Designing an antibody Fv against a PC4 domain protein

How can an antibody grip a surface made largely of loops, where small nonpolar side chains lie among charged ones that water already solvates well? That is the problem posed by this site on the transcriptional coactivator p15 (PC4) C-terminal domain-containing protein of Desulfobacca acetoxidans. All structures and binding effects here are computed, and experiments would be needed to confirm them.

Target: MVKDHDIQVGEVVKSARQTLRFSLRIFKGTKFIDIRTFSPLTEGGEPKPTAKGVSVPPHLWPEFRKVLARVDKALCEQKWLDEEDLCGDEG

Starting design, the first lead: VH: EVQLVESGGGLIQPGGSLRLSCAASGLILSENVMHWVRQAPGKGLEWVSVLVTIRDISYADSVKGRFTISRNNSKNTLYLQMNSLRAEDTAIYYCARLLPTLALSWGQGTLVTVSS VL: DIQMTQSPSSVSASVGDRVTITCRASQGIGKDLAWYQQKPGKAPQLLIYAASNLQSGVPPRFSGSGSGTDFTLTITSLQPEDFASYYCQQMDDSGILTFGGGTKVEIK

A model of the two together, with the target as the first chain:
């Protein structure tokens, strides 16, 4: 029986007060990648998850990555981003 | 073990330019909200600029149009480009990281002196 | 913009005294207020976050209280190392910081 687990992988800043957190989680034996908005607590302590997010099963992650690469390409074609690093990534 | 180390301060004449650097270790700058805060000699703390995201940057009115905050993610370094410097810009400049508690973790500061 | 009014600007005190410093915000900020200590030639150091939470390593003679607009930092028994300047700070929703004007705690 695999115990519940939460590994914070990283965060993307959404605003001065919110982050988008990427985590690997096990909840009641189910593994998933959680991509979710976190907000700070008004009484101190750890930032808390919000209802805004998605859970991705690990077996779908390889396909998810392929679609994200196509999003990168589409962003460069639409010129929505000014960052050279993203649009320079041919990978 | 988070460290913020400012550099690039010095003596400059009015109207000159200077670029401050803040080298970060123990954190990834692109995952953090970063500030510059300054303190003139014998005076209080004055907020200068925040980089929330590359599209969400704010400046104090006293520096708008003259100062530019930026970062280089591959070097994990924050910058403050200061142009058209004035005597009143003389201060110790601190790099600061916003903590999840909405408080700041500070670097050691670098002194900028603007004088003839 | 949110303004922070800190008082007093200075206080002369003896070792063992109780010192009280206040900050007032121009509008409600919940408990999103931090207190810093700064000694000459040094960067500010965090004492209290979220109005009342002691930062790790800060002596228990420091305490913070308040919410909304009125906040207090108290030193219950002043020690020689506590002679320093103190600042409050808040951050608005856009990430703009405002500091109180500071309080210099001096020996006398």
């Amino acid at each position: 029986m695999v115990k519940d687990h939460d590994i914070q992988v990283g965060e993307v800043v959404k605003s001065a007060r919110q982050t988008l957190r990427f985590s690997l989680r096990i909840f009641k034996g189910t593994k998933f990648i959680d991509i979710r908005t976190f907000s700070p607590l008004t009484e101190g302590g750890e930032p808390k998850p919000t209802a805004k997010g998605v859970s991705v099963p690990p077996h779908l992650w390889p396909e998810f990555r392929k679609v994200l690469a196509r999003v990168d390409k589409a962003l460069c074609e639409q010129k929505w981003l000014d960052e050279e690093d993203l649009c320079g990534d041919e990978g | 073990e988070v460290q913020l180390v400012e550099s690039g301060g010095g003596l400059i004449q009015p109207g000159g330019s200077l670029r401050l650097s803040c080298a970060a270790s123990g954190l990834i700058l692109s995952e953090n909200v970063m500030h510059w805060v300054r303190q003139a000699p014998g005076k209080g703390l004055e907020w200068v600029s925040v980089l929330v995201t590359i599209r969400d940057i704010s400046y104090a009115d006293s520096v708008k149009g003259r100062f530019t905050i930026s970062r280089n993610n591959s070097k994990n370094t924050l910058y403050l480009q200061m142009n058209s410097l004035r005597a009143e810009d003389t201060a110790i400049y601190y790099c600061a990281r916003l903590l999840p508690t909405l408080a700041l973790s500070w670097g050691q500061g670098t002194l900028v002196t603007v004088s003839s | 913009d949110i303004q922070m009014t800190q008082s007093p600007s200075s206080v002369s005190a003896s070792v063992g005294d109780r010192v009280t410093i206040t900050c007032r915000a121009s509008q409600g900020i919940g408990k999103d207020l931090a207190w810093y200590q700064q000694k000459p030639g040094k960067a500010p150091q965090l004492l209290i976050y979220a109005a009342s939470n002691l930062q790790s390593g800060v002596p228990p003679r420091f305490s913070g209280s308040g919410s909304g607009t009125d906040f207090t930092l108290t030193i219950t028994s002043l020690q020689p190392e506590d002679f320093a300047s103190y600042y409050c700070q808040q951050m608005d929703d856009s990430g703009i910081l405002t500091f109180g004007g500071g309080t210099k705690v001096e020996i006398k």

Numbering is sequential along each chain. Antibody residues are marked VH or VL, and unmarked residues belong to the target.

Step 1. Problem: VL G95, in CDR-L3, grazes A16. What does VL G95I do? Solution: The variant is expected to be a much weaker binder, so the current lead stays. It has no reliable pose to inspect, but a branched side chain may crowd A16 or strain a loop that needs glycine's flexibility.

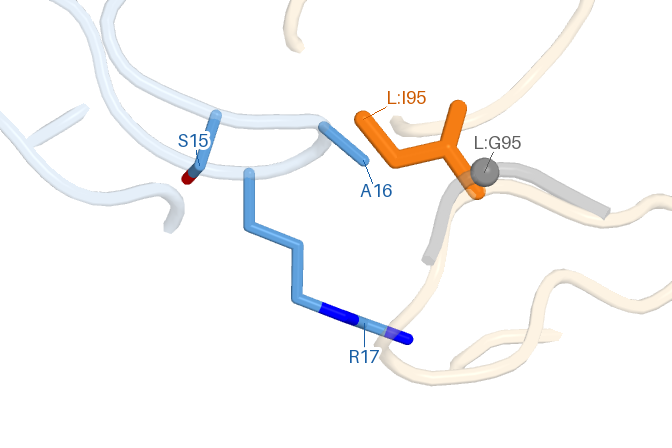
VL G95I overlaid on the current lead's pose near S15, A16 and R17, with the old side chain gray, the new one orange and target residues blue. Only one of the repeated predictions is pictured each time, with dashes for its possible hydrogen bonds; the text goes by what most predictions agree on, which may be fewer bonds.

Step 2. Problem: VH L102 rests against P40, while VL A50 brushes E43 and G44. How do VH L102E and VL A50Q fare together? Solution: A much weaker binder is expected, and both are dropped. The pose is uncertain, though a carboxylate beside nonpolar P40 and acidic E43 could be costly.

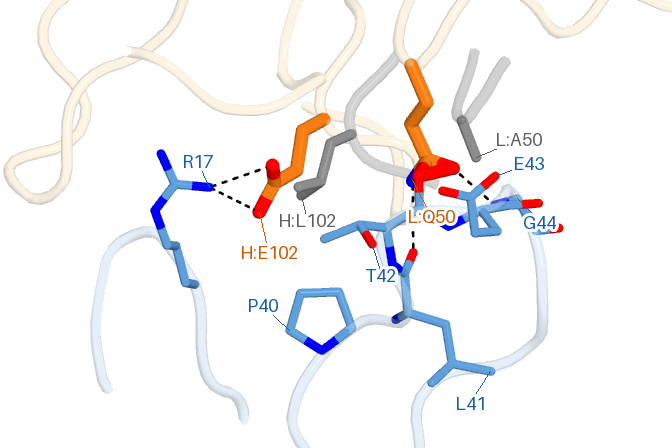
VL A50Q and VH L102E with R17, P40, E43 and G44.

Step 3. Problem: VH V52 contacts S15 and A16, VH P100 lies on P47, and VL K31 skims T42. VL M91 packs against A16 and hydrogen-bonds through its backbone to R17. What follows from VH V52I, VH P100W, VL K31S and VL M91D? Solution: This design is expected to bind far more weakly and is discarded. No dependable pose emerges. Losing proline's rigidity or burying an aspartate might hurt, but no edit can be singled out.

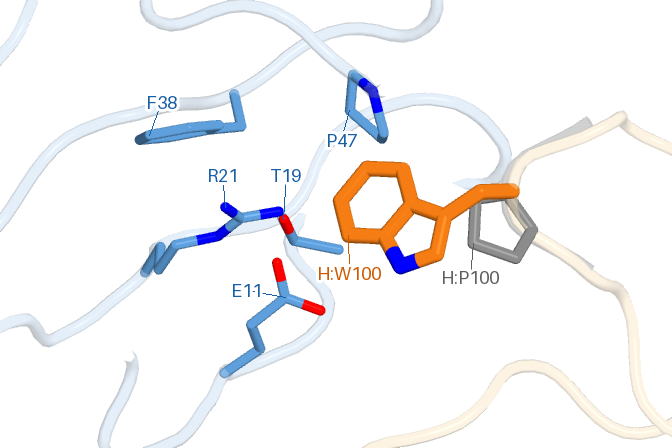
VH P100W overlaid on the current lead's pose, with E11, R21, F38 and P47.

Step 4. Problem: VH V33 packs against V13, VH V52 meets S15 and A16, and VL D93 forms a salt bridge with R17. What about VH V33I, VH V52N and VL D93G? Solution: The result is expected to be a much weaker binder, leaving the current lead in place. Its placement is unresolved. Removing a partner of R17 and making a nonpolar contact polar are both plausible causes.

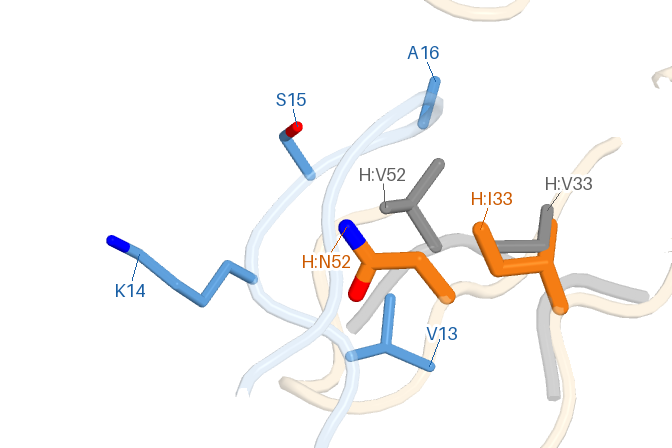
VH V52N and VH V33I overlaid on the current lead's pose, beside V13, S15 and A16.

Step 5. Problem: VH S30 grazes V13, VH V52 sits on S15 and A16, and VL D32 pairs with R17. How does the Fv respond to VH S30L, VH V52K and VL D32W? Solution: Weaker binding is expected, and none is kept. The model gives no trustworthy pose, but tryptophan cannot replace a salt bridge, and lysine may suit the small A16 patch poorly.

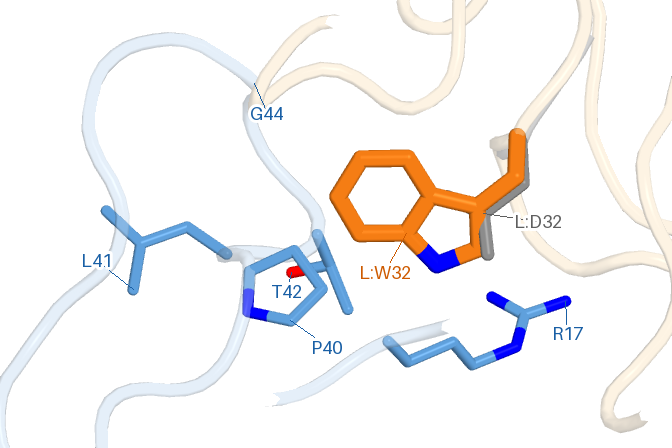
VL D32W with R17, P40 and T42.

Step 6. Problem: VH R55 lightly touches W80 and L81, VH L102 contacts P40, VL M91 engages A16 and R17, and VL S94 brushes A16. What comes of VH R55I, VH L102W, VL M91Q and VL S94A? Solution: The combination is expected to be a far weaker binder and is set aside. Without a reliable pose, one can only suspect the tryptophan's bulk, the glutamine's polarity or the lost positive charge.

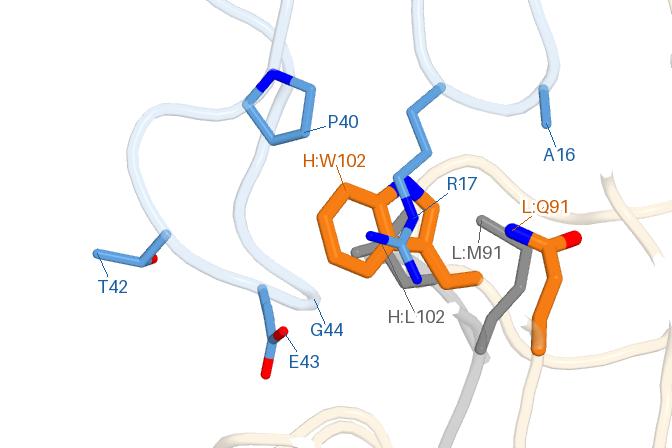
VH L102W and VL M91Q with A16, R17 and P40.

Step 7. Problem: VL M91 lies against A16, with its backbone bonded to R17. What does VL M91L do alone? Solution: It is expected to give a weaker binder, so methionine stays. No pose is convincing. Leucine is also nonpolar and offers the same backbone groups, which suggests that methionine's slender, flexible shape matters.

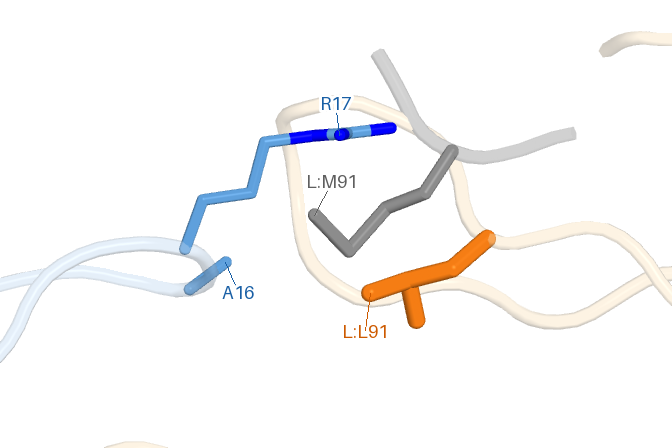
VL M91L beside A16 and R17.

Step 8. Problem: VH E31 packs against E11, and VL M91 contacts A16 and R17. What is the effect of VH E31K with VL M91Q? Solution: The pair is expected to make a much weaker binder and is dropped. Lysine might seem a good match for E11, yet the pose is uncertain. Every design replacing VL M91 has lost ground, so the glutamine is suspect, although the lysine may share the blame.

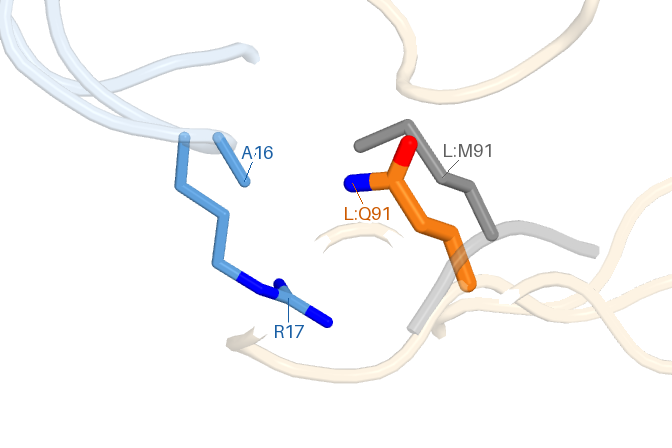
VL M91Q beside A16 and R17.

Step 9. Problem: VH V52 touches S15 and A16, and VH I54 rests on E83. How do VH V52L and VH I54R change matters? Solution: The variant is expected to be a stronger binder and becomes the current lead. VH L52 keeps both contacts, VH R54 forms salt bridges with D82, E84 and D85, and VH E31 gains packing on G10. Matching an acidic cluster with a positive side chain probably helps, though leucine may contribute.

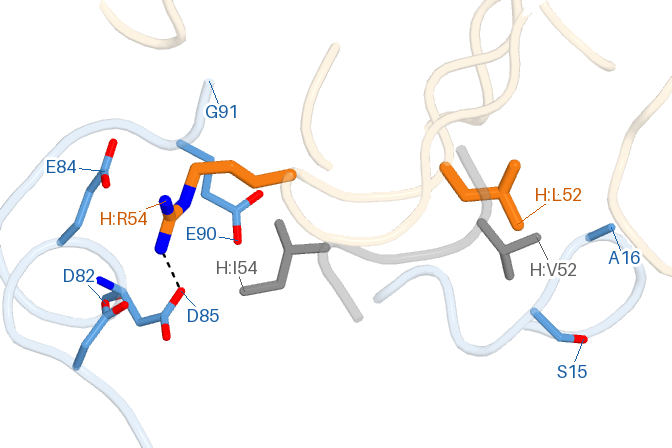
VH I54R and VH V52L with S15, A16, D82, E84 and D85.

Step 10. Problem: VH S30 and VH T53 now just graze V13, VH I57 has no steady contact, and VL S94 skims A16. What do VH S30Q, VH T53N, VH I57K and VL S94E bring? Solution: A stronger binder is expected, and all four are carried forward. VH K57 hydrogen-bonds to the backbone of G91, while framework residues VH R71 and VH N73 make backbone-to-backbone bonds with G91 and D89. VH L52 reaches V13, but VH R54 loses its bridge to D82. VH Q30 and VL E94 remain marginal, and VH N53 has no steady partner. Securing the target's acidic tail may explain the gain.

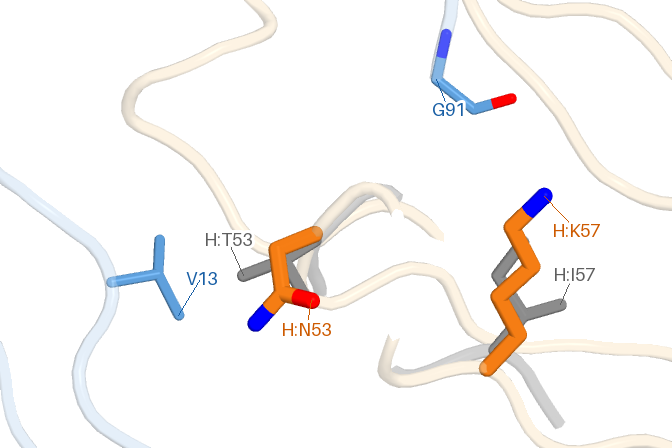
VH I57K and VH T53N with V13 and G91.

Step 11. Problem: VH L52 packs against V13 and A16. What does its isomer do, in VH L52I? Solution: Expected binding is about unchanged, and leucine is retained. VH I52 touches S15 and A16, and VH N53 gains a hydrogen bond to the V13 backbone. The contacts of VH V33 with V13, VH R54 with E84 and VH R71 with G91 lose their packing, salt bridge and backbone bond, respectively. Either aliphatic shape seems acceptable, so VH V52I was probably not the main trouble in step 3.

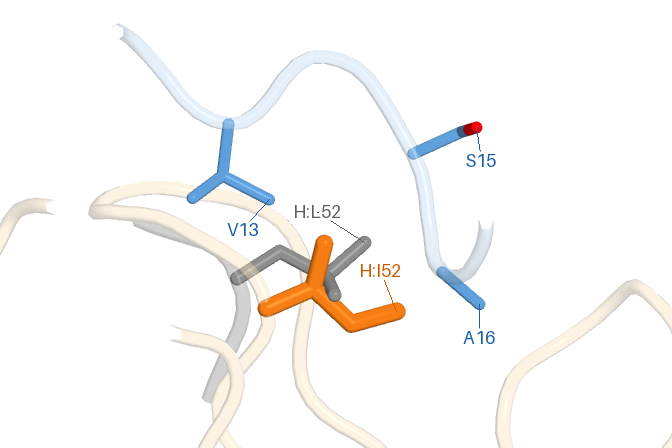
VH L52I beside V13, S15 and A16.

Step 12. Problem: VH A103, in CDR-H3, makes no lasting target contact. Does VH A103G matter? Solution: It is expected to yield a stronger binder and joins the current lead. The glycine has no steady contact either, but VL N53 gains a hydrogen bond to the E43 backbone and VL M91 now packs against R17. The effect looks indirect, perhaps a looser loop letting VL settle closer.

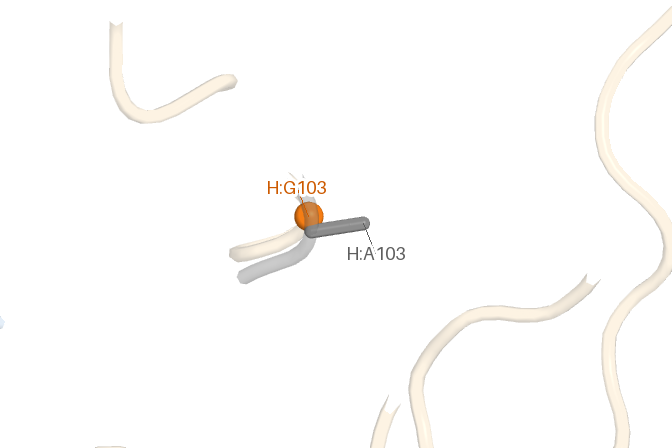
VH A103G, with no target residue near enough to be drawn.

Step 13. Problem: VL G30, in CDR-L1, has no consistent target partner. What does VL G30S offer? Solution: The variant is expected to be a comparable binder and is not adopted. Serine only brushes T42, apparently too lightly to matter.

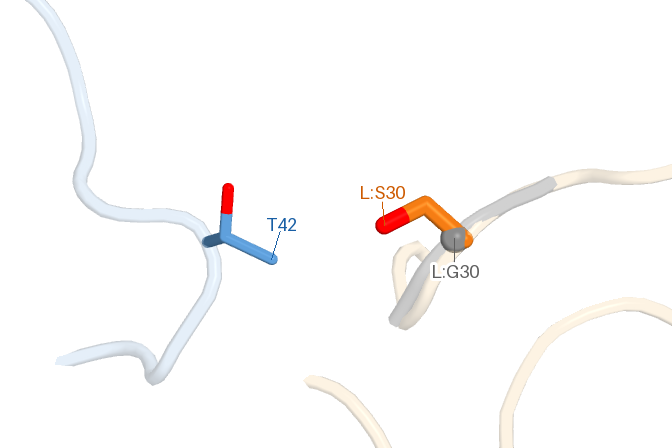
VL G30S near T42.

Step 14. Problem: VH D56, in CDR-H2, lacks a steady target contact. What happens when VH D56N removes its charge? Solution: Binding is expected to stay much the same, as does the current lead. Asparagine finds no partner, although VH R54 regains D82 and VH R55 packs against L81 and D85. These added contacts bring no clear benefit.

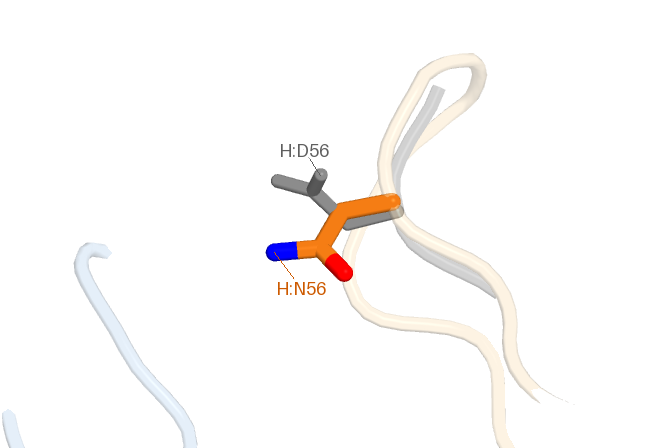
VH D56N, with no target residue within drawing range.

Step 15. Problem: VH L102 packs against R17 and P40, while VH D56 and VL I96 have no steady contacts. How do VH D56N, VH L102G and VL I96V perform together? Solution: This is expected to be a stronger binder, and it takes over as the current lead. None of the new residues holds the target, but VH T101 gains packing on E46 and VH N73 on D89. VH D56N was neutral alone, which points to the other edits or the combination. Glycine may let CDR-H3 reseat, consistent with the poor showing of designs carrying glutamate or tryptophan there.

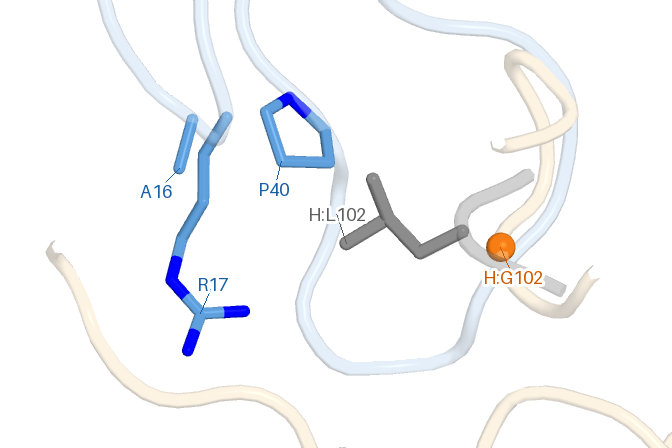
VH L102G with A16, R17 and P40.

Step 16. Problem: VH N32 grazes V13, while VH R54 packs against E84 and G91 and forms salt bridges with E84 and D85. What results from VH N32F and VH R54N? Solution: A weaker binder is expected, so neither is kept. VH F32 still only grazes V13, and VH N54 has no steady contact. VH L52 also loses V13, and VH N73 stops packing on D89. The missing salt bridges are the likeliest cause, though the phenylalanine is not tested separately.

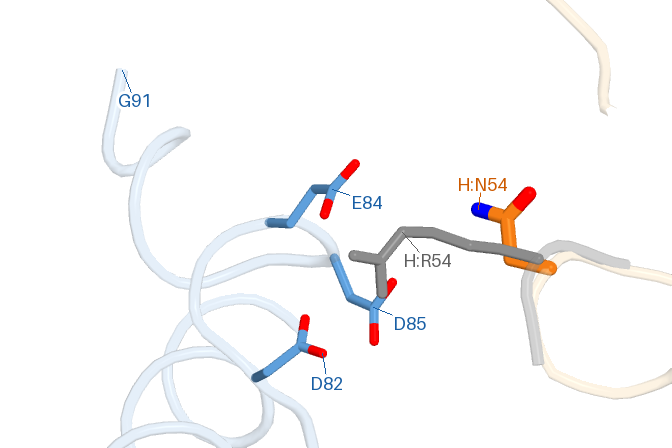
VH R54N with D82, E84, D85 and G91.

The best design is the one from step 15, which combines the edits of steps 9, 10, 12 and 15. It has a confidently modelled interface and is expected to be a much stronger binder than the start.

Final design: VH: EVQLVESGGGLIQPGGSLRLSCAASGLILQENVMHWVRQAPGKGLEWVSVLLNRRNKSYADSVKGRFTISRNNSKNTLYLQMNSLRAEDTAIYYCARLLPTGGLSWGQGTLVTVSS VL: DIQMTQSPSSVSASVGDRVTITCRASQGIGKDLAWYQQKPGKAPQLLIYAASNLQSGVPPRFSGSGSGTDFTLTITSLQPEDFASYYCQQMDDEGVLTFGGGTKVEIK

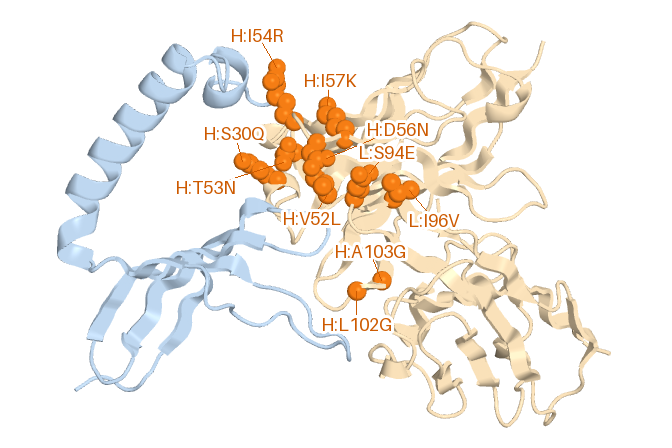
The whole final complex, with the target pale blue, the binder pale orange and side chains that differ from the start as orange spheres.

For this target, the predictions favor arginines at VH 54 and VH 55 facing D82, E84 and D85, and aspartates at VL 32 and VL 93 facing R17. They favor leucine or isoleucine at VH 52 by V13 and A16, and methionine at VL 91 against A16 and R17. The modelled interface also rests on VH E31 at G10 and E11, VH V33 at V13, VH P100 at P47, and framework residues VH R71, N73 and S74 holding the tail at D89 and G91. Glycine is favored at VL 95 and VH 103, and possibly at VH 102. The predictions argue against adding bulk at VL 95 or replacing VL M91 and, less certainly because edits came in groups, against removing the salt-bridging charges or placing polar side chains at VH 52.